Client: The target is LptE, the LPS-assembly lipoprotein of Pseudomonadota: MRRSTRSLVIVTALALGACGFHLRGDVALAPGLQRVHVSSSDTGSPLKSNIEDALRRGGATIEVNPGEGVGEVKMTGVGVTTQVASVGGNARVNEFSMVYHVDLEVSDGAGKALLEKQPIEQHRNFTFDQTQAIGTGSVQDQIRREMERDMTAAIMRRIDAIQRRLAH
The starting design is an antibody Fv, heavy chain then light chain: VH: QVQLVQSGAEVKKPGSSVKVSCKASGGIFFLLDISWVRQAPGQGLEWMGGIEILMGIRNYAQKFQGRVTITADESTSTAYMELSSLRSEDTAVYYCARGMPGPKHYNAFDIWGQGTMVTVSS VL: DIQMTQSPSTLSASVGDRVTITCRASQSIKSYLAWYQQKPGKAPKLLIYKASTLQSGVPSRFSGSGSGTEFTLTISSLQPDDFATYYCQQGLEIVPTFGGGTKVEIK

Co-folded model of the target and the binder:
């Protein structure tokens, strides 16, 4: 009883302190998302591992398999659409429009939907000069890193919003 | 004008693997969306999987999950499909095809390779 | 996965006939349907995408209609070059699926 009473006071004080300027990083995860399984329809990009890493940094335990007591972060419809937005006067400089798309679903460890399937899209335009024969791999790497970073951030903003709603 | 040229016919034994190549020309390779579709003799078309090269996004039909690997090599502008643990029912023509560029992701295939016959027999 | 059912599986017709091929989806695919023509030993050729949009270079005797779950490919006046197998394909989902095909044979 003494240790439980002191632990409760310490936990309350830490929770109040954490609500100050470190709200997002130090607040305990909401019930139902402390243990999570992440799945993705994509098997080739780092999207799944990026989300797993972000959830770990937020304090979640990443489970290898789904199961009772394990929340589910499910990403389906993962894909990118690219089209020419404009063509330069010499027909060698193009503007491209890209849409990175993910359907996100989140459920708790009891199978209750916390976020029903919701599309998340990242839009980007870029220009490419085909007369620059060198560096196509470098351009691809830059675009990929930017879009992966932006999609990870967008997904985590949704998960963080869910966790805040559940904590209140 | 994007063109897709595939590697030649192959004869394989059951239990082995096959790797079919699909060389692209006439476009910006990392903007391509390449799929693999097979057709057994006298049968219909069956989508196996695809790669969206820019992001390295790969999707596979559940039937082939665990046996198929799709990759792309920027330096040679070539996509690859590898099918492992071959069986006689894997005897088919294997096509690569480009997903149409456009504002929605669920594409038709507007450019096809010539096909690669893979025969699996003892 | 969305199942695509084509009918008929085989169709006999004469040059000049109006030919109609139907394709049914197991659930709504909106207008995300493509039609292909395939001749023996050749790769499929895209005819129509988005249910009704004719691919560049395809003769105007080909037309597509429908939305939701029911779709039709029509050849207004069959030509000798049109004896082939035709496939529908849904493009709504990331995993596309094809119909079983319709072989159009000379009567």
């Amino acid at each position: 009883m003494r240790r439980s009473t002191r632990s409760l006071v310490i936990v309350t004080a830490l929770a109040l302190g954490a609500c100050g300027f470190h709200l997002r990083g130090d607040v305990a995860l909401a019930p139902g998302l402390q243990r999570v399984h992440v799945s993705s329809s994509d098997t080739g990009s780092p999207l799944k591992s990026n989300i797993e890493d972000a959830l770990r940094r937020g304090g979640a335990t990443i489970e290898v398999n789904p199961g009772e007591g394990v929340g589910e972060v499910k990403m389906t419809g993962v894909g990118v659409t690219t089209q020419v937005a404009s063509v330069g006067g010499n027909a060698r400089v193009n503007e491209f429009s890209m849409v990175y798309h993910v359907d996100l679903e989140v459920s708790d460890g009891a199978g209750k939907a916390l976020l029903e399937k919701q599309p998340i899209e990242q839009h980007r335009n870029f220009t490419f000069d085909q007369t620059q024969a060198i560096g196509t791999g470098s351009v691809q790497d830059q675009i990929r890193r930017e879009m992966e970073r932006d999609m990870t951030a967008a997904i985590m903003r949704r998960i963080d919003a869910i966790q805040r709603r559940l904590a209140h | 004008q994007v063109q897709l040229v595939q590697s030649g016919a192959e004869v394989k034994k059951p239990g082995s693997s096959v790797k079919v190549s699909c060389k692209a020309s006439g476009g910006i390779f990392f903007l391509l969306d390449i799929s693999w579709v097979r057709q057994a003799p006298g049968q219909g078309l069956e989508w196996m999987g695809g790669i969206e090269i820019l992001m390295g996004i790969r999707n596979y039909a559940q039937k082939f999950q665990g046996r198929v690997t799709i990759t792309a090599d920027e330096s040679t502008s070539t996509a690859y499909m590898e099918l492992s643990s071959l069986r006689s029912e894997d005897t088919a023509v294997y096509y690569c095809a480009r997903g149409m560029p456009g504002p929605k992701h669920y594409n038709a295939f507007d450019i096809w390779g010539q096909g690669t016959m893979v025969t699996v027999s003892s | 996965d969305i199942q695509m059912t084509q009918s008929p599986s085989t169709l006999s017709a004469s040059v000049g006939d109006r030919v109609t091929i139907t394709c049914r989806a197991s659930q709504s695919i909106k207008s995300y349907l493509a039609w292909y023509q395939q001749k023996p030993g050749k790769a499929p050729k895209l005819l129509i995408y988005k249910a009704s949009t004719l691919q560049s270079g395809v003769p105007s005797r080909f037309s597509g209609s429908g939305s939701g779950t029911e779709f039709t490919l029509t050849i207004s006046s069959l030509q000798p070059d049109d004896f082939a197998t035709y496939y529908c394909q849904q493009g709504l989902e990331i995993v596309p699926t094809f119909g079983g095909g319709t072989k159009v044979e000379i009567k």
What does the antibody face?

Consultant: It faces strands of the target around V78–Q83 and F96–Y100, a helix running through Q140, I143, R144, M147 and E148, and a loop near D42 and T43. The surface is mostly greasy, with polar and charged groups at its edges. The heavy chain makes most of the contact: I28, F30 and L31 in CDR-H1, E52 to R58 in CDR-H2, and P103 in CDR-H3. The light chain adds I94, against the target's G77. Residues are counted straight along each chain, not in an antibody numbering scheme. Structures and binding outcomes alike are computed from models of the complex; nothing here is measured.

Client: The first step pairs two heavy-chain substitutions, I57L in CDR-H2 and G102Y in CDR-H3. How do they fare?

Consultant: Predicted affinity is about unchanged, so the start remains the parent. I57 lies against D42, V78, G79 and Y100 of the target; L57 keeps the first three and swaps Y100 for V80. That is a modest change, as leucine and isoleucine are alike in size and greasiness. Y102 gains little, with only a light touch on Q83. Nearby, E52 loses its side-chain hydrogen bond to the backbone of V80. As the two come together, neither can be judged alone.

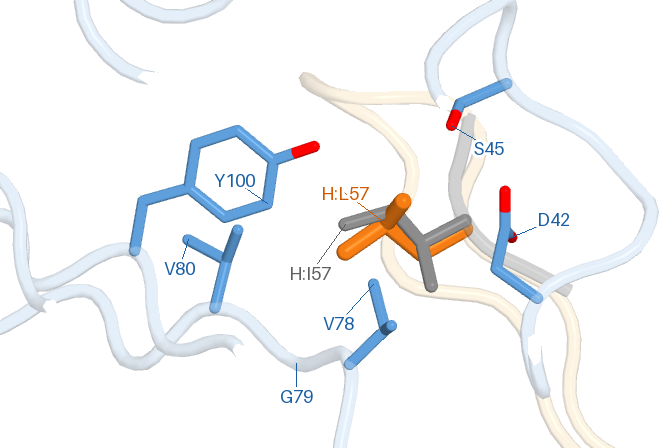
Heavy I57L, with the old side chain gray, the new one orange and target residues D42, S45, V78, G79, V80 and Y100 blue. Only one of the repeated predictions is pictured each time, with dashes for its possible hydrogen bonds; only those that persist from model to model count as bonds in the text.

Client: The next step combines L32D in CDR-H1 with R58A in CDR-H2, both heavy.

Consultant: This pair is expected to be a far weaker binder, and the parent stays. The model no longer places either new residue reliably on the target. L32 had no steady contact to lose. R58 holds D42 and T43 through its backbone, so losing its side chain doesn't by itself explain the drop. L32D also puts a negative charge where a greasy residue was, but the predictions don't say which substitution does the harm.

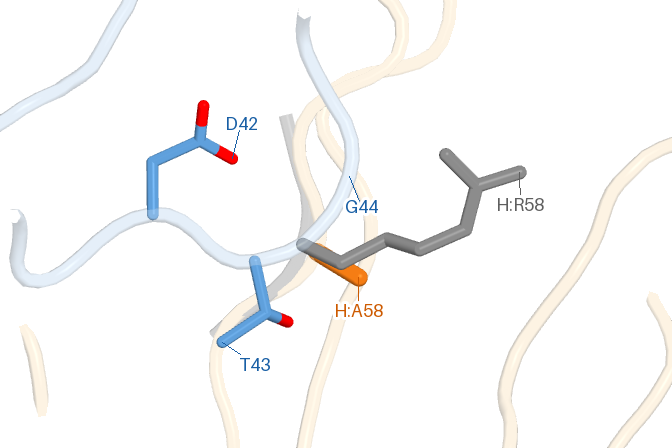
Heavy R58A laid onto the earlier design's pose, near target residues D42, T43 and G44.

Client: Now a single substitution in heavy CDR-H3, P101A. P101 only grazes the target's T82. Does it matter?

Consultant: It is expected to reduce affinity sharply, so P101 is kept. The variant has no dependable placement on the target. So slight a contact can't account for that; perhaps proline's rigid ring helps the loop hold its shape, though this is an inference.

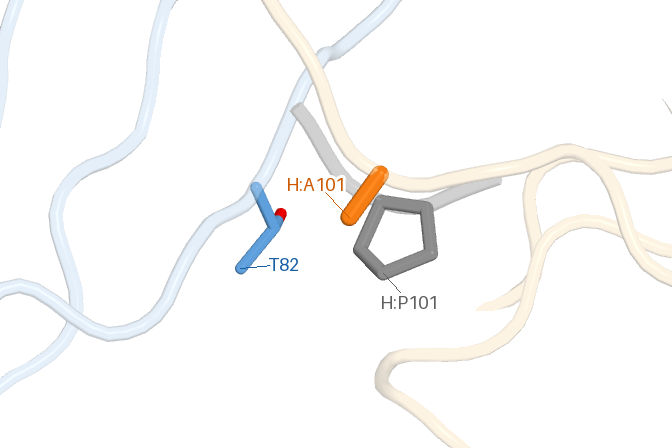
Heavy P101A laid onto the earlier design's pose, near target residue T82.

Client: Next is M55L in heavy CDR-H2.

Consultant: The modelled interaction gets weaker, and the parent is unchanged. M55 nestles among V80, Y100, R144, M147 and E148 of the target. In the variant the antibody sits differently, and L55 rests on R157 and R158 instead. Leucine is also greasy, but shorter than methionine, and may fill this spot less well.

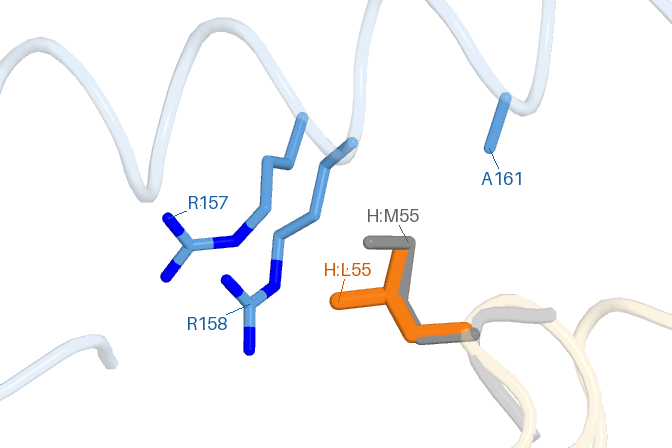
Heavy M55L in its new pose with the old binder laid over it, near target residues R157, R158 and A161.

Client: The following step changes two heavy residues, L31V in CDR-H1 and M55Q in CDR-H2.

Consultant: It is a much poorer predicted binder, and neither substitution is carried forward. L31 lies on T82 and F96 of the target, and M55 has the contacts just described; neither replacement is placed with any confidence. Glutamine is about as long as methionine but polar, which probably suits the greasy part of this pocket badly. The share owed to L31V stays unknown.

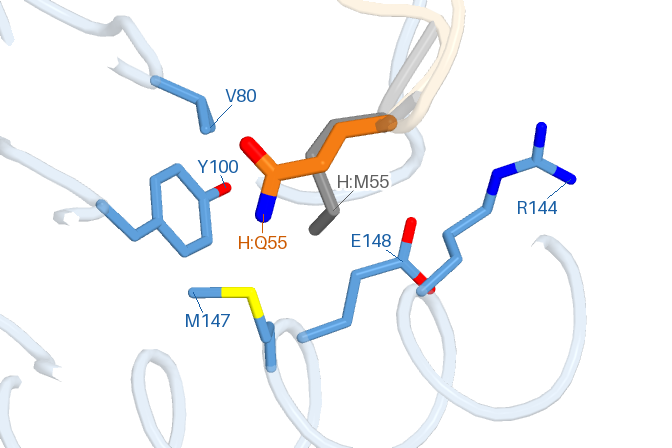
Heavy M55Q laid onto the earlier design's pose, near target residues V80, Y100, R144, M147 and E148.

Client: Then P103T in heavy CDR-H3 goes together with I94V in light CDR-L3.

Consultant: The pair is predicted to strengthen binding, and both substitutions enter the new parent. Oddly, their own contacts shrink: P103 leans on the target's Q83 while T103 only brushes T81, and V94 loses I94's steady contact with G77. Elsewhere, heavy F30 gains V139 and I143 on the target. That may help, but the contacts don't settle the cause or divide the credit.

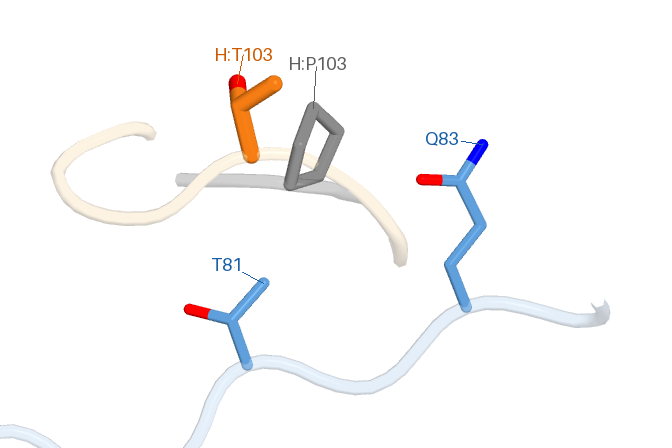
Heavy P103T, near target residues T81 and Q83.

Client: On this parent, F30 in heavy CDR-H1 touches T136, V139, Q140 and I143 of the target. The step is F30N.

Consultant: Little changes in predicted binding, and the parent keeps F30. N30 is smaller and polar and holds only Q140. Heavy I53 also loses its backbone hydrogen bond to Q140, L54 its contact with I143, and M55 its contact with M147. The contacts don't explain why so many losses cost so little.

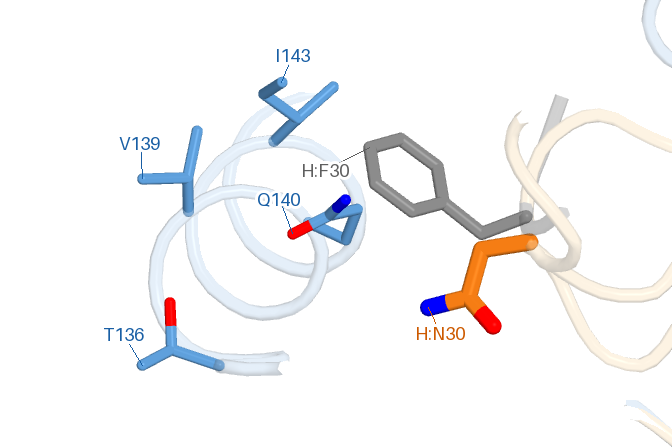
Heavy F30N, near target residues T136, V139, Q140 and I143.

Client: Back to heavy CDR-H3, with P101V.

Consultant: It is expected to be a far weaker binder, so P101 stays. Again the model finds no trustworthy placement, and again the lost contact, a light one with T82, is too small to explain it. Valine is bulkier than alanine yet fares no better, which fits the idea that the loop needs proline's ring.

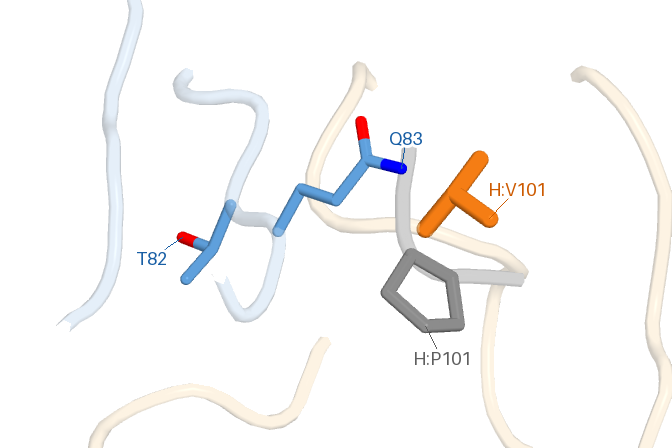
Heavy P101V laid onto the earlier design's pose, near target residues T82 and Q83.

Client: Next is I57W in heavy CDR-H2, where I57 meets D42, V78 and G79 of the target.

Consultant: This is a better predicted binder, and W57 joins the parent. The binder shifts a little. W57 keeps all three contacts, adds G44, S45, V80 and Y100, and forms a side-chain hydrogen bond to E148. Heavy N59 now bonds to the backbone of G44. F30 gives up V139 and I143, and E52 gives up G79. A large aromatic side chain that can also hydrogen-bond likely suits this mixed surface.

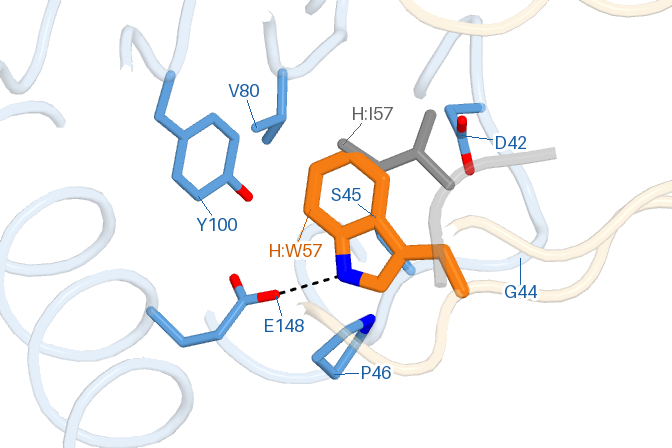
Heavy I57W, near target residues D42, G44, S45, P46, V80, Y100 and E148.

Client: M55L is tried again, now on the parent with W57.

Consultant: Predicted binding weakens greatly, and M55 is kept. On this parent M55 touches R144, M147 and E148 of the target, while L55 can't be placed with confidence. As before, leucine's shorter side chain may be the problem.

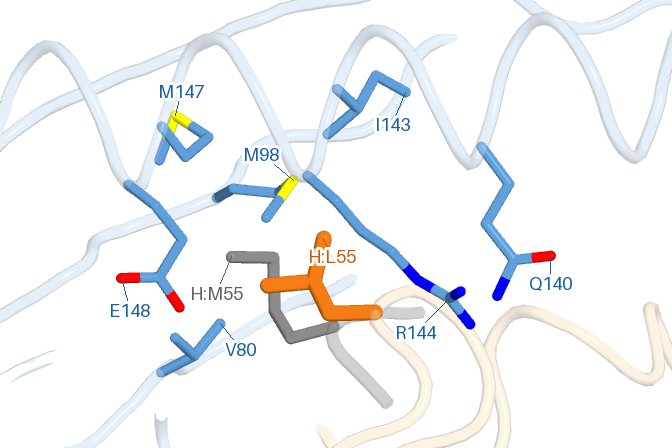
Heavy M55L laid onto the earlier design's pose, near target residues V80, M98, Q140, I143, R144, M147 and E148.

Client: Then D33G in heavy CDR-H1. D33 has no steady contact with the target.

Consultant: It is expected to enhance affinity, and G33 is carried forward. G33 makes no steady contact either, so any benefit must be indirect. Heavy H105 now packs on T82 and hydrogen-bonds to it, and Y106 reaches V78, while I53 loses its backbone bond to R144. Removing a negative charge and its side chain may let CDR-H3 settle better, but that is only an inference.

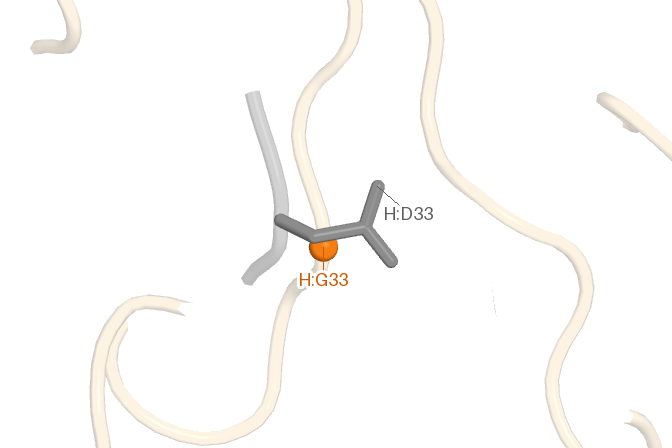
Heavy D33G, with no target residue close enough to be drawn.

Client: L54 in heavy CDR-H2 sits on M98 and Q140 of the target. The step is L54G.

Consultant: Predicted affinity stays about level, so the parent keeps L54. G54 has no side chain to pack, but its backbone hydrogen-bonds to R144. Heavy F30 picks up M98 and I134, and I28 trades F128 for T131, while M55 loses R144. These gains may offset the lost leucine.

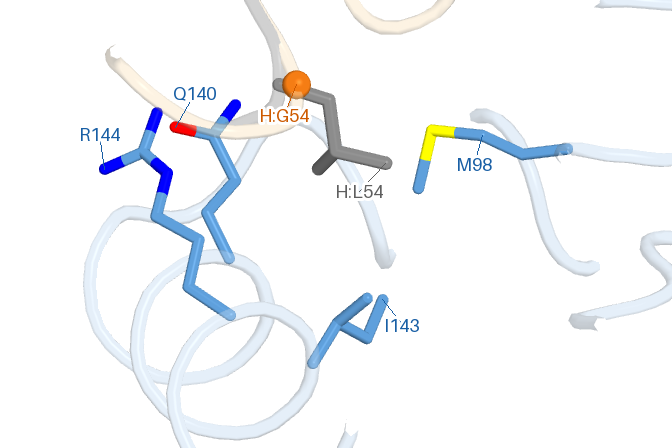
Heavy L54G, near target residues M98, Q140, I143 and R144.

Client: Now W57H, at the position that recently became tryptophan.

Consultant: The modelled interaction becomes much weaker, and W57 stays. H57 still touches D42, S45, V78 and Y100, and hydrogen-bonds to S45, Y100 and E148. But it loses G44, G79 and V80, and heavy N59 loses its bonds to D42, T43 and G44. The smaller ring probably covers too little, and its extra hydrogen bonds don't make up for that.

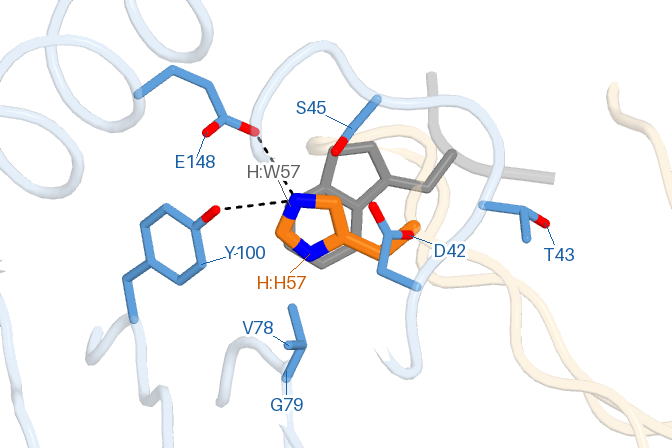
Heavy W57H, near target residues D42, T43, S45, V78, G79, Y100 and E148.

Client: The last step joins L54A and M55P, both in heavy CDR-H2.

Consultant: The pair is predicted to weaken binding severely, and neither is kept. A54 loses M98 and Q140 but gains a backbone bond to R144. P55 touches only V80, where M55 holds M98, Y100, R144, M147 and E148. In CDR-H3, T103 and H105 lose backbone bonds to T81 and V80, and Y106 loses V78. Since L54G alone changed little, M55P is the likelier culprit, though L54A was never tried by itself.

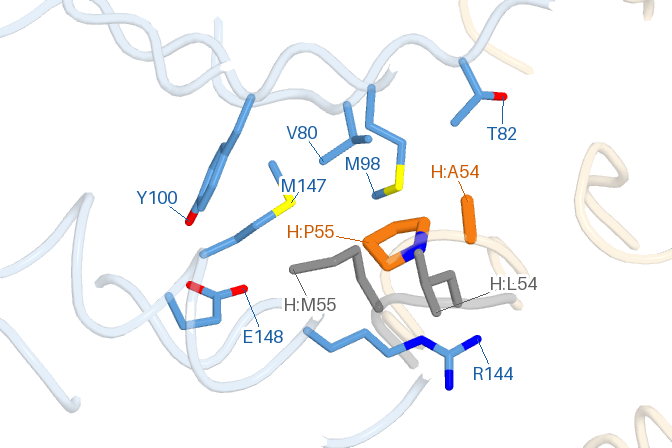
Heavy L54A and M55P, near target residues V80, T82, M98, Y100, R144, M147 and E148.

Client: Which design ends up best?

Consultant: It is the parent set by the D33G step, with D33G, I57W and P103T in the heavy chain and I94V in the light. It is predicted to bind far more strongly than the start: VH: QVQLVQSGAEVKKPGSSVKVSCKASGGIFFLLGISWVRQAPGQGLEWMGGIEILMGWRNYAQKFQGRVTITADESTSTAYMELSSLRSEDTAVYYCARGMPGTKHYNAFDIWGQGTMVTVSS VL: DIQMTQSPSTLSASVGDRVTITCRASQSIKSYLAWYQQKPGKAPKLLIYKASTLQSGVPSRFSGSGSGTEFTLTISSLQPDDFATYYCQQGLEVVPTFGGGTKVEIK

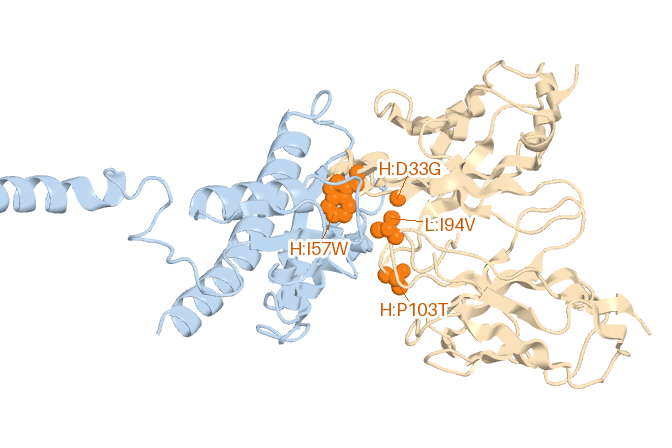
The whole final complex, target pale blue and binder pale orange, with the side chains that differ from the start as orange spheres.

Client: So what does this target want from a binder?

Consultant: The predictions favor a heavy chain that covers the strands and reaches the helix. At 57 they favor a broad aromatic that can hydrogen-bond to E148: tryptophan beats isoleucine, and histidine falls well short. At 55 they favor methionine, long and greasy, against M98, Y100, M147 and the flanks of R144 and E148. Leucine fails there twice; glutamine and proline also do badly, though each came with a second change. At 101, keep proline. At 33, glycine is preferred to aspartate, despite touching nothing.

Positions 30 and 54 are forgiving, since F30N and L54G each change little. T103 and light V94 help as a pair, with the credit undivided. L31V, L32D and R58A appear only in poor pairs, so their own effects are open. In the final model, heavy N59 bonds to D42, T43 and G44, and K104, H105 and Y106 line the strand from G77 to V80 and T82; these look worth keeping, but no step tests them directly. One thing to watch is light K30, which sits close to the target's K117, positive against positive.